The target is a DUF305 domain-containing protein from Kribbella.

Target sequence: MAVGVLAAVLLAGCGDPDQKLRDNAAQTARTAASDVNTTRLVVEQLQAHRLWIQPARRMVDDAEKSLGTTADSFSTQQPSTEQSARLYEQVNSTLDDAVAAVTAVRIALGNSDLAAAERQLAALQLSGEDLDQVGELAK

Starting nanobody (VHH): QVQLQESGGGLVQPGGSLRLSCAASGDISRFNNMGWYRQSPGKQRELVATIRSTGSTIHVYSVKGRFTISRENAKNAWYLQMNSLKPEDTGVYYCHAKDFLFYDSWGQGTQVTVSS

The two are predicted to dock like this:
Amino acid sequence: MAVGVLAAVLLAGCGDPDQKLRDNAAQTARTAASDVNTTRLVVEQLQAHRLWIQPARRMVDDAEKSLGTTADSFSTQQPSTEQSARLYEQVNSTLDDAVAAVTAVRIALGNSDLAAAERQLAALQLSGEDLDQVGELAK
Amino acid sequence: QVQLQESGGGLVQPGGSLRLSCAASGDISRFNNMGWYRQSPGKQRELVATIRSTGSTIHVYSVKGRFTISRENAKNAWYLQMNSLKPEDTGVYYCHAKDFLFYDSWGQGTQVTVSS
Repeated sequence: MAVGVLAAVLLAGCGDPDQKLRDNAAQTARTAASDVNTTRLVVEQLQAHRLWIQPARRMVDDAEKSLGTTADSFSTQQPSTEQSARLYEQVNSTLDDAVAAVTAVRIALGNSDLAAAERQLAALQLSGEDLDQVGELAK
Repeated sequence: QVQLQESGGGLVQPGGSLRLSCAASGDISRFNNMGWYRQSPGKQRELVATIRSTGSTIHVYSVKGRFTISRENAKNAWYLQMNSLKPEDTGVYYCHAKDFLFYDSWGQGTQVTVSS
């Protein structure tokens, strides 16, 4: 009787202890991918002469701030298993790449250097695809 | 930790070709992507090309049609074939890999100079 009750309590506590981290990772990846894709679209619209530099700077500034907030918020997660520690590391690494690419675009646009911003398009594509991949791993 | 070493850089005339090689000290099947970055004087390091574990590739727009990335798992190596080189391709080229935990590995760089 007492052993069976303890076993049931232990089984009830053996669910997915990292469900919150996985849910947060999936949401983080979606939000970050949106910020990366917004940045890529802004650069593409500048190339096409469908956007001028002042609104482009503001849009990239906003995407960078959103991405930074998203990265900071996720960094506070506490993985409790080897699997969730791998996911935590995967999300943070892909966020670092995304931040680097978006920041490089912000700097380039601040300098009115469209060519430098365009050179980030491949990195934006790569980090966006990595964020999609990591978001799928979190589900 | 896997070590990466570039080779194949040098001085070449505009319109010429170079092939960069990256040799890894370990099994490259552990990498999610393998690629090349470059840094021109006074500029930030930037992605040139990468090949994913699936074999799909990404190239920066300025090198599409001129540069081709490839890999050779049996030799633990990947390559950048650079054709139709231009002065703006001048810079230090770094090989790079990211594993499935998304940790980065970097080479020390090889100089590519395109000048008459």

Every structure and outcome here comes from a computer prediction, not a laboratory measurement.

## Round 1: F100G+F102L+Y103R

In the binder's CDR3 loop, Phe100 grazes target Gln90, Phe102 rests against target Gln90, Thr94 and Asp130, and Tyr103 hydrogen-bonds to target Glu89. What happens when F100G+F102L+Y103R replaces all three rings?

Prediction: The mutations are expected to impair binding, so the starting design remains the reference, the best so far. No reliable pose emerges. Lost aromatic packing may matter, but no single mutation can be blamed.

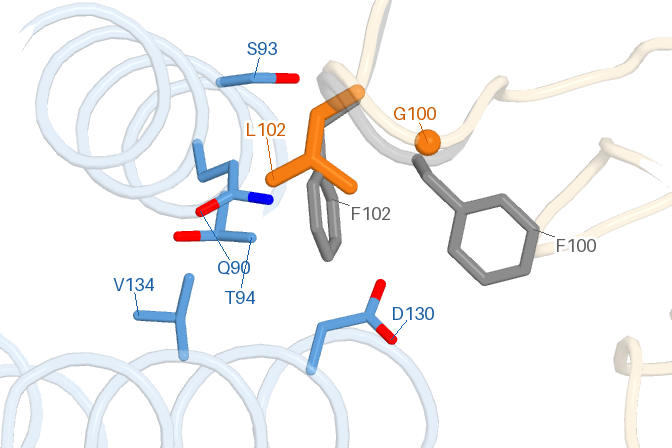
F100G+F102L laid onto the earlier pose near target Gln90, Thr94 and Asp130, with old side chains gray, new ones orange and target residues blue. These views use one predicted model apiece and draw its polar contacts as dashes; a bond that most other predictions lack is treated as absent in the text.

## Round 2: F102W

How does F102W fare, setting a larger ring where the binder's Phe102 meets target Gln90, Thr94 and Asp130?

Prediction: Tryptophan is predicted to impair binding. The binder cannot be placed with confidence, perhaps because the double ring is too bulky here.

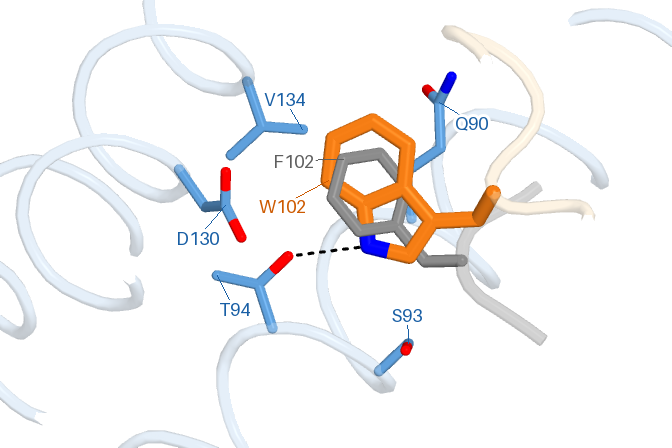
F102W beside target Gln90, Thr94 and Asp130.

## Round 3: T50F

Thr50, in the binder's CDR2, lies against target Leu126. What does the more hydrophobic T50F do?

Prediction: It impairs modelled binding and leaves the pose uncertain. Phenylalanine suits leucine chemically, but a space that holds threonine may not hold a ring.

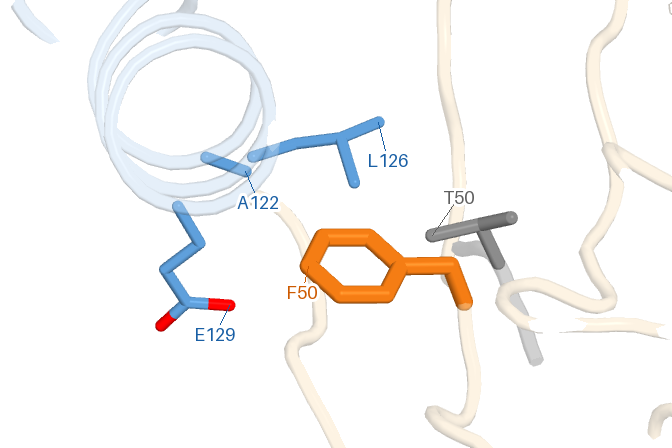
T50F with target Ala122, Leu126 and Glu129.

## Round 4: N32S+L101D+F102L

The binder's CDR1 residue Asn32 brushes target Asp130 and Gln133, its Leu101 leans on target Arg86, and its Phe102 covers target Gln90, Thr94 and Asp130. What follows from N32S+L101D+F102L?

Prediction: Binding is computed to be impaired, with no dependable pose. Both this round and round 1 include F102L, but neither isolates it.

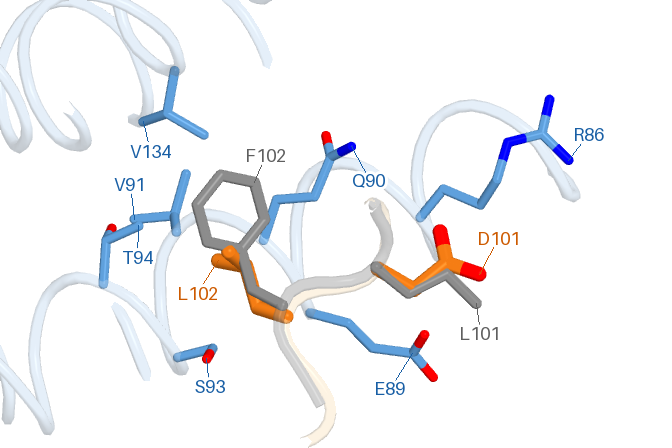
L101D+F102L laid onto the earlier pose near target Arg86, Gln90 and Thr94.

## Round 5: L101S

What if L101S puts a small polar side chain where the binder's Leu101 touches target Arg86?

Prediction: Predicted binding is about unchanged, and the reference keeps leucine. Ser101 gives up the Arg86 contact and only skims target Gln90, which suggests that leucine contributes little in this pose.

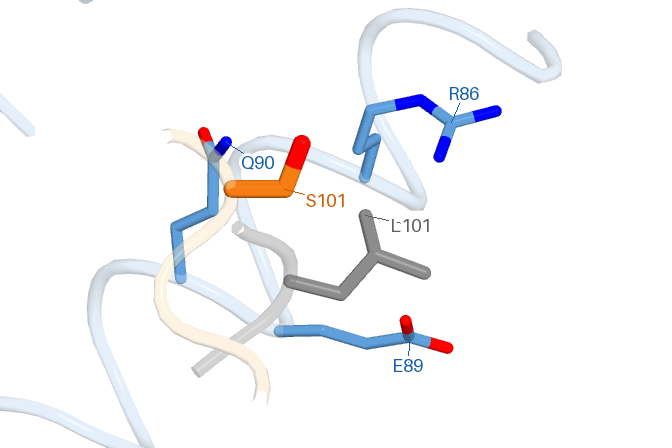
L101S near target Arg86, Glu89 and Gln90.

## Round 6: L101K

How does a positive charge, L101K, compare with that same leucine against target Arg86?

Prediction: Lysine is expected to impair binding, and no clear pose is found. Since serine is tolerated, repulsion from Arg86 is a likelier cause than the loss of leucine.

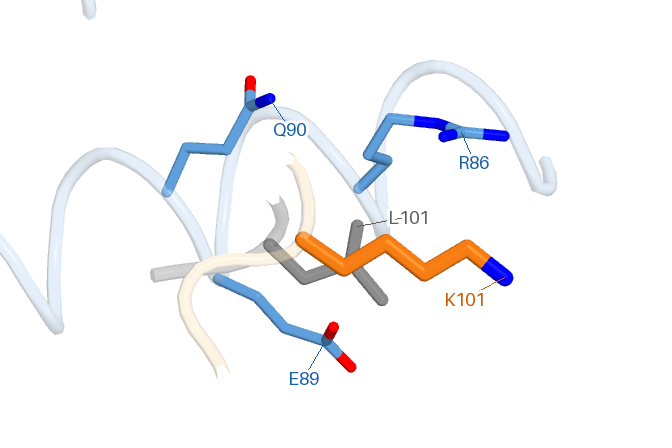
L101K near target Arg86, Glu89 and Gln90.

## Round 7: I58S

The binder's Ile58, in CDR2, nestles against Ala122, Gln125 and Leu126 on a target helix. What is the effect of I58S?

Prediction: The mutation impairs computed binding and leaves the binder's placement in doubt. Serine is probably too small and polar to cover this largely nonpolar patch.

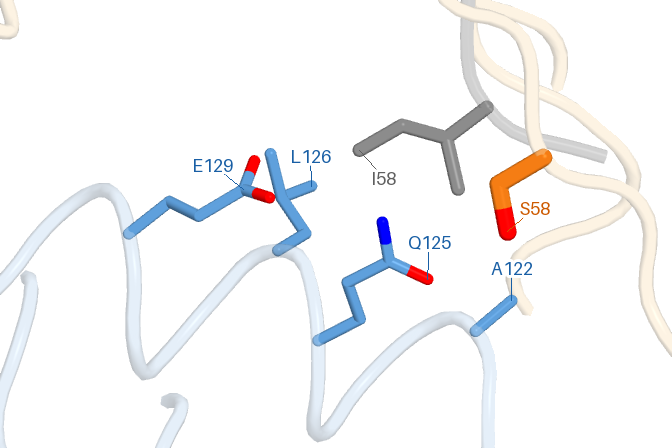
I58S facing target Ala122, Gln125 and Leu126.

## Round 8: N32Q

N32Q keeps the amide of the binder's Asn32, which lightly touches target Asp130 and Gln133, but extends it by one carbon. Does the length matter?

Prediction: The longer side chain is predicted to impair binding. There is no trustworthy pose, and the faint original contacts do not explain the result.

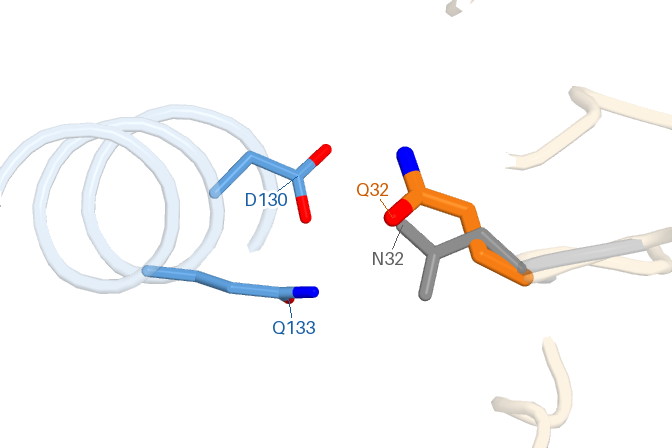
N32Q laid onto the earlier pose beside target Asp130 and Gln133.

## Round 9: D99I

Asp99, in the binder's CDR3, makes no consistent contact with the target. What comes of trading its charge for a branched hydrocarbon with D99I?

Prediction: D99I is predicted to improve binding greatly, and this design becomes the reference. Ile99 has no consistent target contact either, but the pose shifts. The binder's Asn33 gains a hydrogen bond and its Lys98 a salt bridge, both to target Asp130, while its Phe100 settles against target Gln90. Binder residues Leu47, Val60 and Phe102 lose their packing against target Ala122, Arg119 and Gln90, respectively.

The effect appears indirect. Isoleucine may reshape the loop, or removing a negative charge may ease the approach to an acidic stretch of the target.

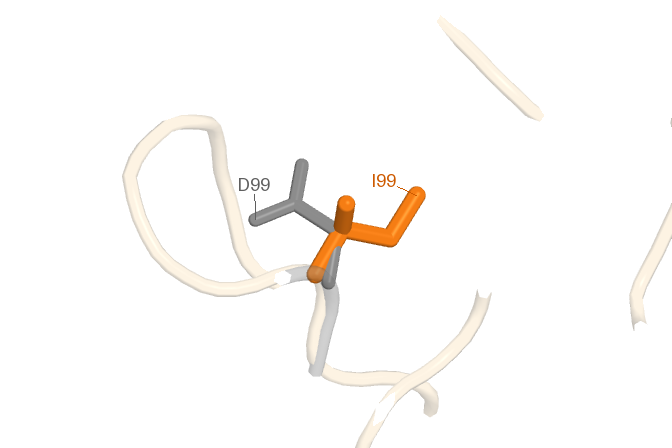
D99I, with the old binder laid onto the new pose and no target residue close enough to draw.

## Round 10: N32Y+I58A+L101D

In the new reference, the binder's Asn32 hydrogen-bonds to target Gln133, and its Ile58 still covers target Ala122, Gln125 and Leu126. Its Leu101 now sits against target Leu87, Gln90 and Leu137, with a backbone hydrogen bond to Gln90. How does N32Y+I58A+L101D compare?

Prediction: Modelled binding is severely impaired, with no convincing pose. Trimming Ile58 and placing a charge among leucines could both be costly, though neither can be separated from N32Y.

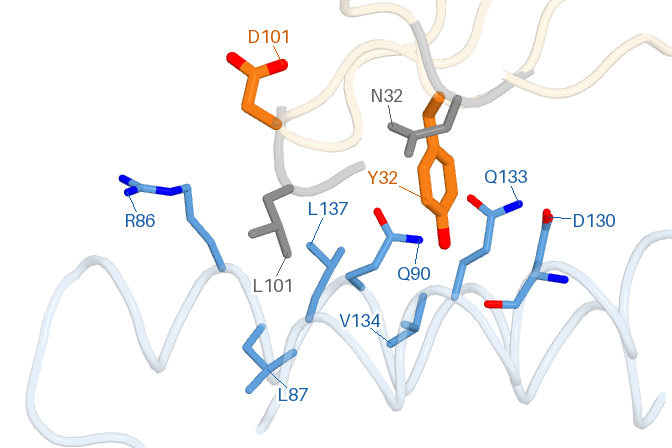
N32Y+L101D laid onto the earlier pose near target Leu87, Gln90, Gln133 and Leu137.

## Round 11: F100Y

The binder's Phe100 now lies among target Gln90, Asp130, Gln133, Val134 and Leu137. What does the added hydroxyl of F100Y do?

Prediction: It is expected to impair binding, so phenylalanine stays. Tyr100 hydrogen-bonds to target Asp130 but loses the Gln90 contact, and the binder's Arg52 comes away from target Leu126. The new bond may not repay the lost packing.

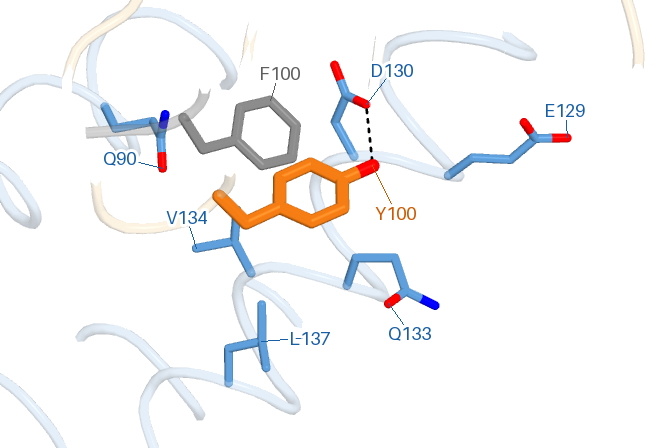
F100Y among target Gln90, Asp130, Gln133, Val134 and Leu137.

## Round 12: R52H

Arg52, in the binder's CDR2, forms salt bridges with target Glu129 and Asp130 and lies along target Leu126 and Glu129. What happens with R52H?

Prediction: Histidine sharply impairs predicted binding, and the pose becomes unreliable. Shorter and mostly uncharged, it probably cannot replace arginine's pairing with the acids.

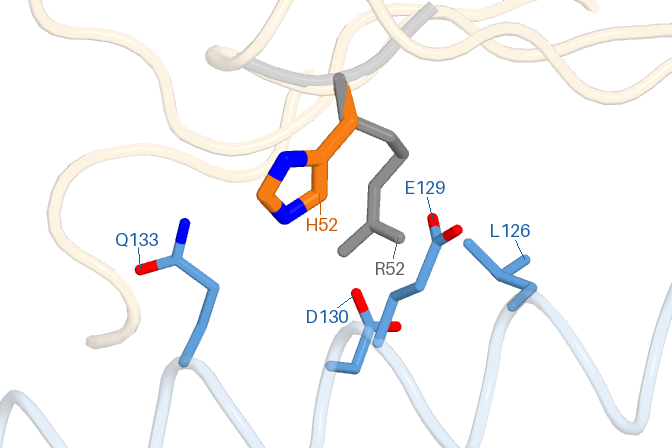
R52H beside target Leu126, Glu129 and Asp130.

## Round 13: N33V

The binder's Asn33, in CDR1, hydrogen-bonds to target Asp130. How does the nonpolar N33V fare?

Prediction: Valine is computed to improve binding and joins D99I in the reference. Val33 only grazes target Leu126 and Asp130. Elsewhere in the binder, Asn32 packs against target Gln133, Leu47 regains target Ala122, and Arg52 trades its contact with target Leu126 for a hydrogen bond to Gln133. The benefit may come from these neighbors settling differently, so a hydrogen bond is not always worth keeping.

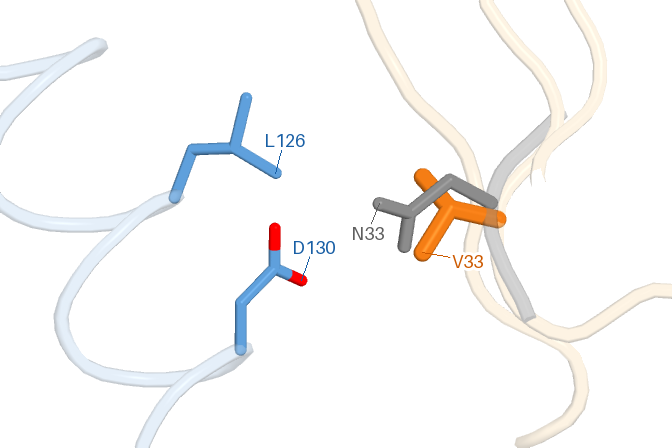
N33V near target Leu126 and Asp130.

## Round 14: V33Y

The binder's Val33 sits just within reach of target Leu126 and Asp130. What if V33Y enlarges it?

Prediction: Tyrosine is predicted to impair binding heavily. No credible pose remains, possibly because the ring crowds a spot that accommodates the smaller asparagine and valine.

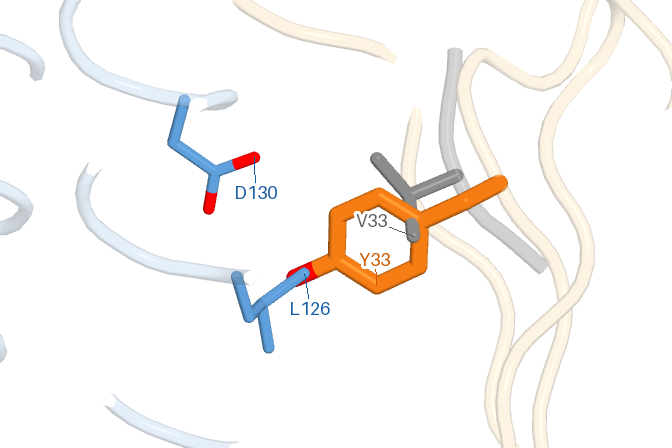
V33Y near target Leu126 and Asp130.

## Round 15: T50H

The binder's Thr50 still rests on target Leu126. What does a polar ring, T50H, do there?

Prediction: Expected binding is strongly impaired, and the pose is unresolved. Together with T50F, this suggests too little room for a ring, whatever its polarity.

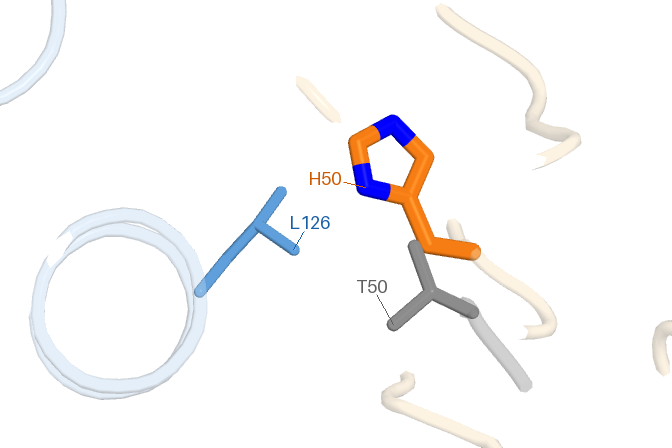
T50H next to target Leu126.

## Round 16: K98Y+F100Y+L101M

The binder's Lys98 forms a salt bridge with target Asp130, and its Phe100 contacts target Gln90, Asp130, Gln133, Val134 and Leu137. Its Leu101 meets target Leu87, Gln90 and Leu137. What results from K98Y+F100Y+L101M?

Prediction: The combination is predicted to improve binding and becomes the reference. Tyr98 and Tyr100 both press against target Asp130 and hydrogen-bond to it, and Tyr100 keeps all of phenylalanine's partners, including Gln90. Met101 retains leucine's contacts and the backbone hydrogen bond to Gln90, and also reaches target Arg86. Target Gln133 loses its packing with the binder's Asn32 and its hydrogen bond to the binder's Arg52.

F100Y alone impairs predicted binding in round 11, so its new neighbors, or Val33, may accommodate it or outweigh its cost. None of the three mutations can take the credit alone.

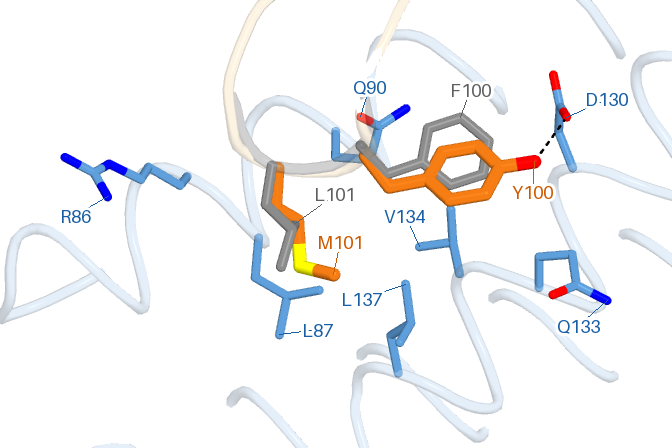
F100Y+L101M among target Arg86, Leu87, Gln90, Asp130 and Leu137.

## What this target wants

The best design carries N33V+K98Y+D99I+F100Y+L101M. It is predicted to bind far better than the start, and its interface is modelled with confidence.

Final sequence: QVQLQESGGGLVQPGGSLRLSCAASGDISRFNVMGWYRQSPGKQRELVATIRSTGSTIHVYSVKGRFTISRENAKNAWYLQMNSLKPEDTGVYYCHAYIYMFYDSWGQGTQVTVSS

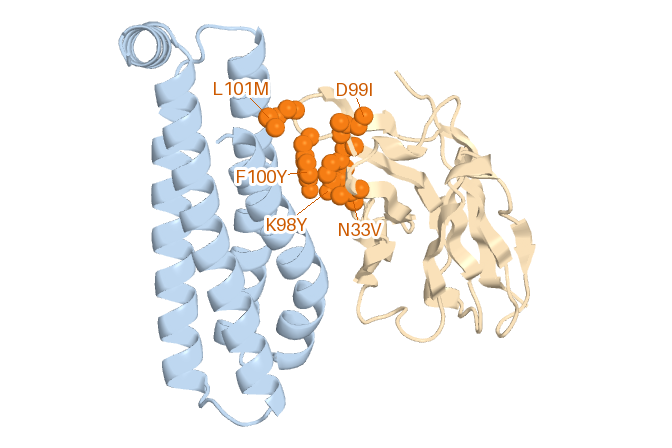
The whole final complex, with the target pale blue, the binder pale orange and side chains that differ from the start as orange spheres.

The predictions favor a binder that meets the target's acidic Glu129 and Asp130 with arginine at position 52. Nearby, target Ala122, Gln125 and Leu126 suit compact, mostly nonpolar cover from the binder's Ile58 and Thr50, supported by framework residues Leu47 and Val60.

In CDR3, they favor an aromatic ring at 100 against target Gln133, Val134 and Leu137, and a hydrophobic chain at 101 against target Leu87 and Leu137. Tyrosines at 98 and 100 supply hydrogen bonds to target Asp130, though the evidence supports them only as a set with Met101. Positions with little direct contact also matter: isoleucine is strongly preferred to aspartate at binder position 99, and valine is preferred to asparagine at 33.

In the binder, the predictions argue against rings at 33 and 50, histidine at 52, serine at 58, glutamine at 32 and tryptophan at 102. Charge at 101 also looks unfavorable, directly for lysine and only within combinations for aspartate.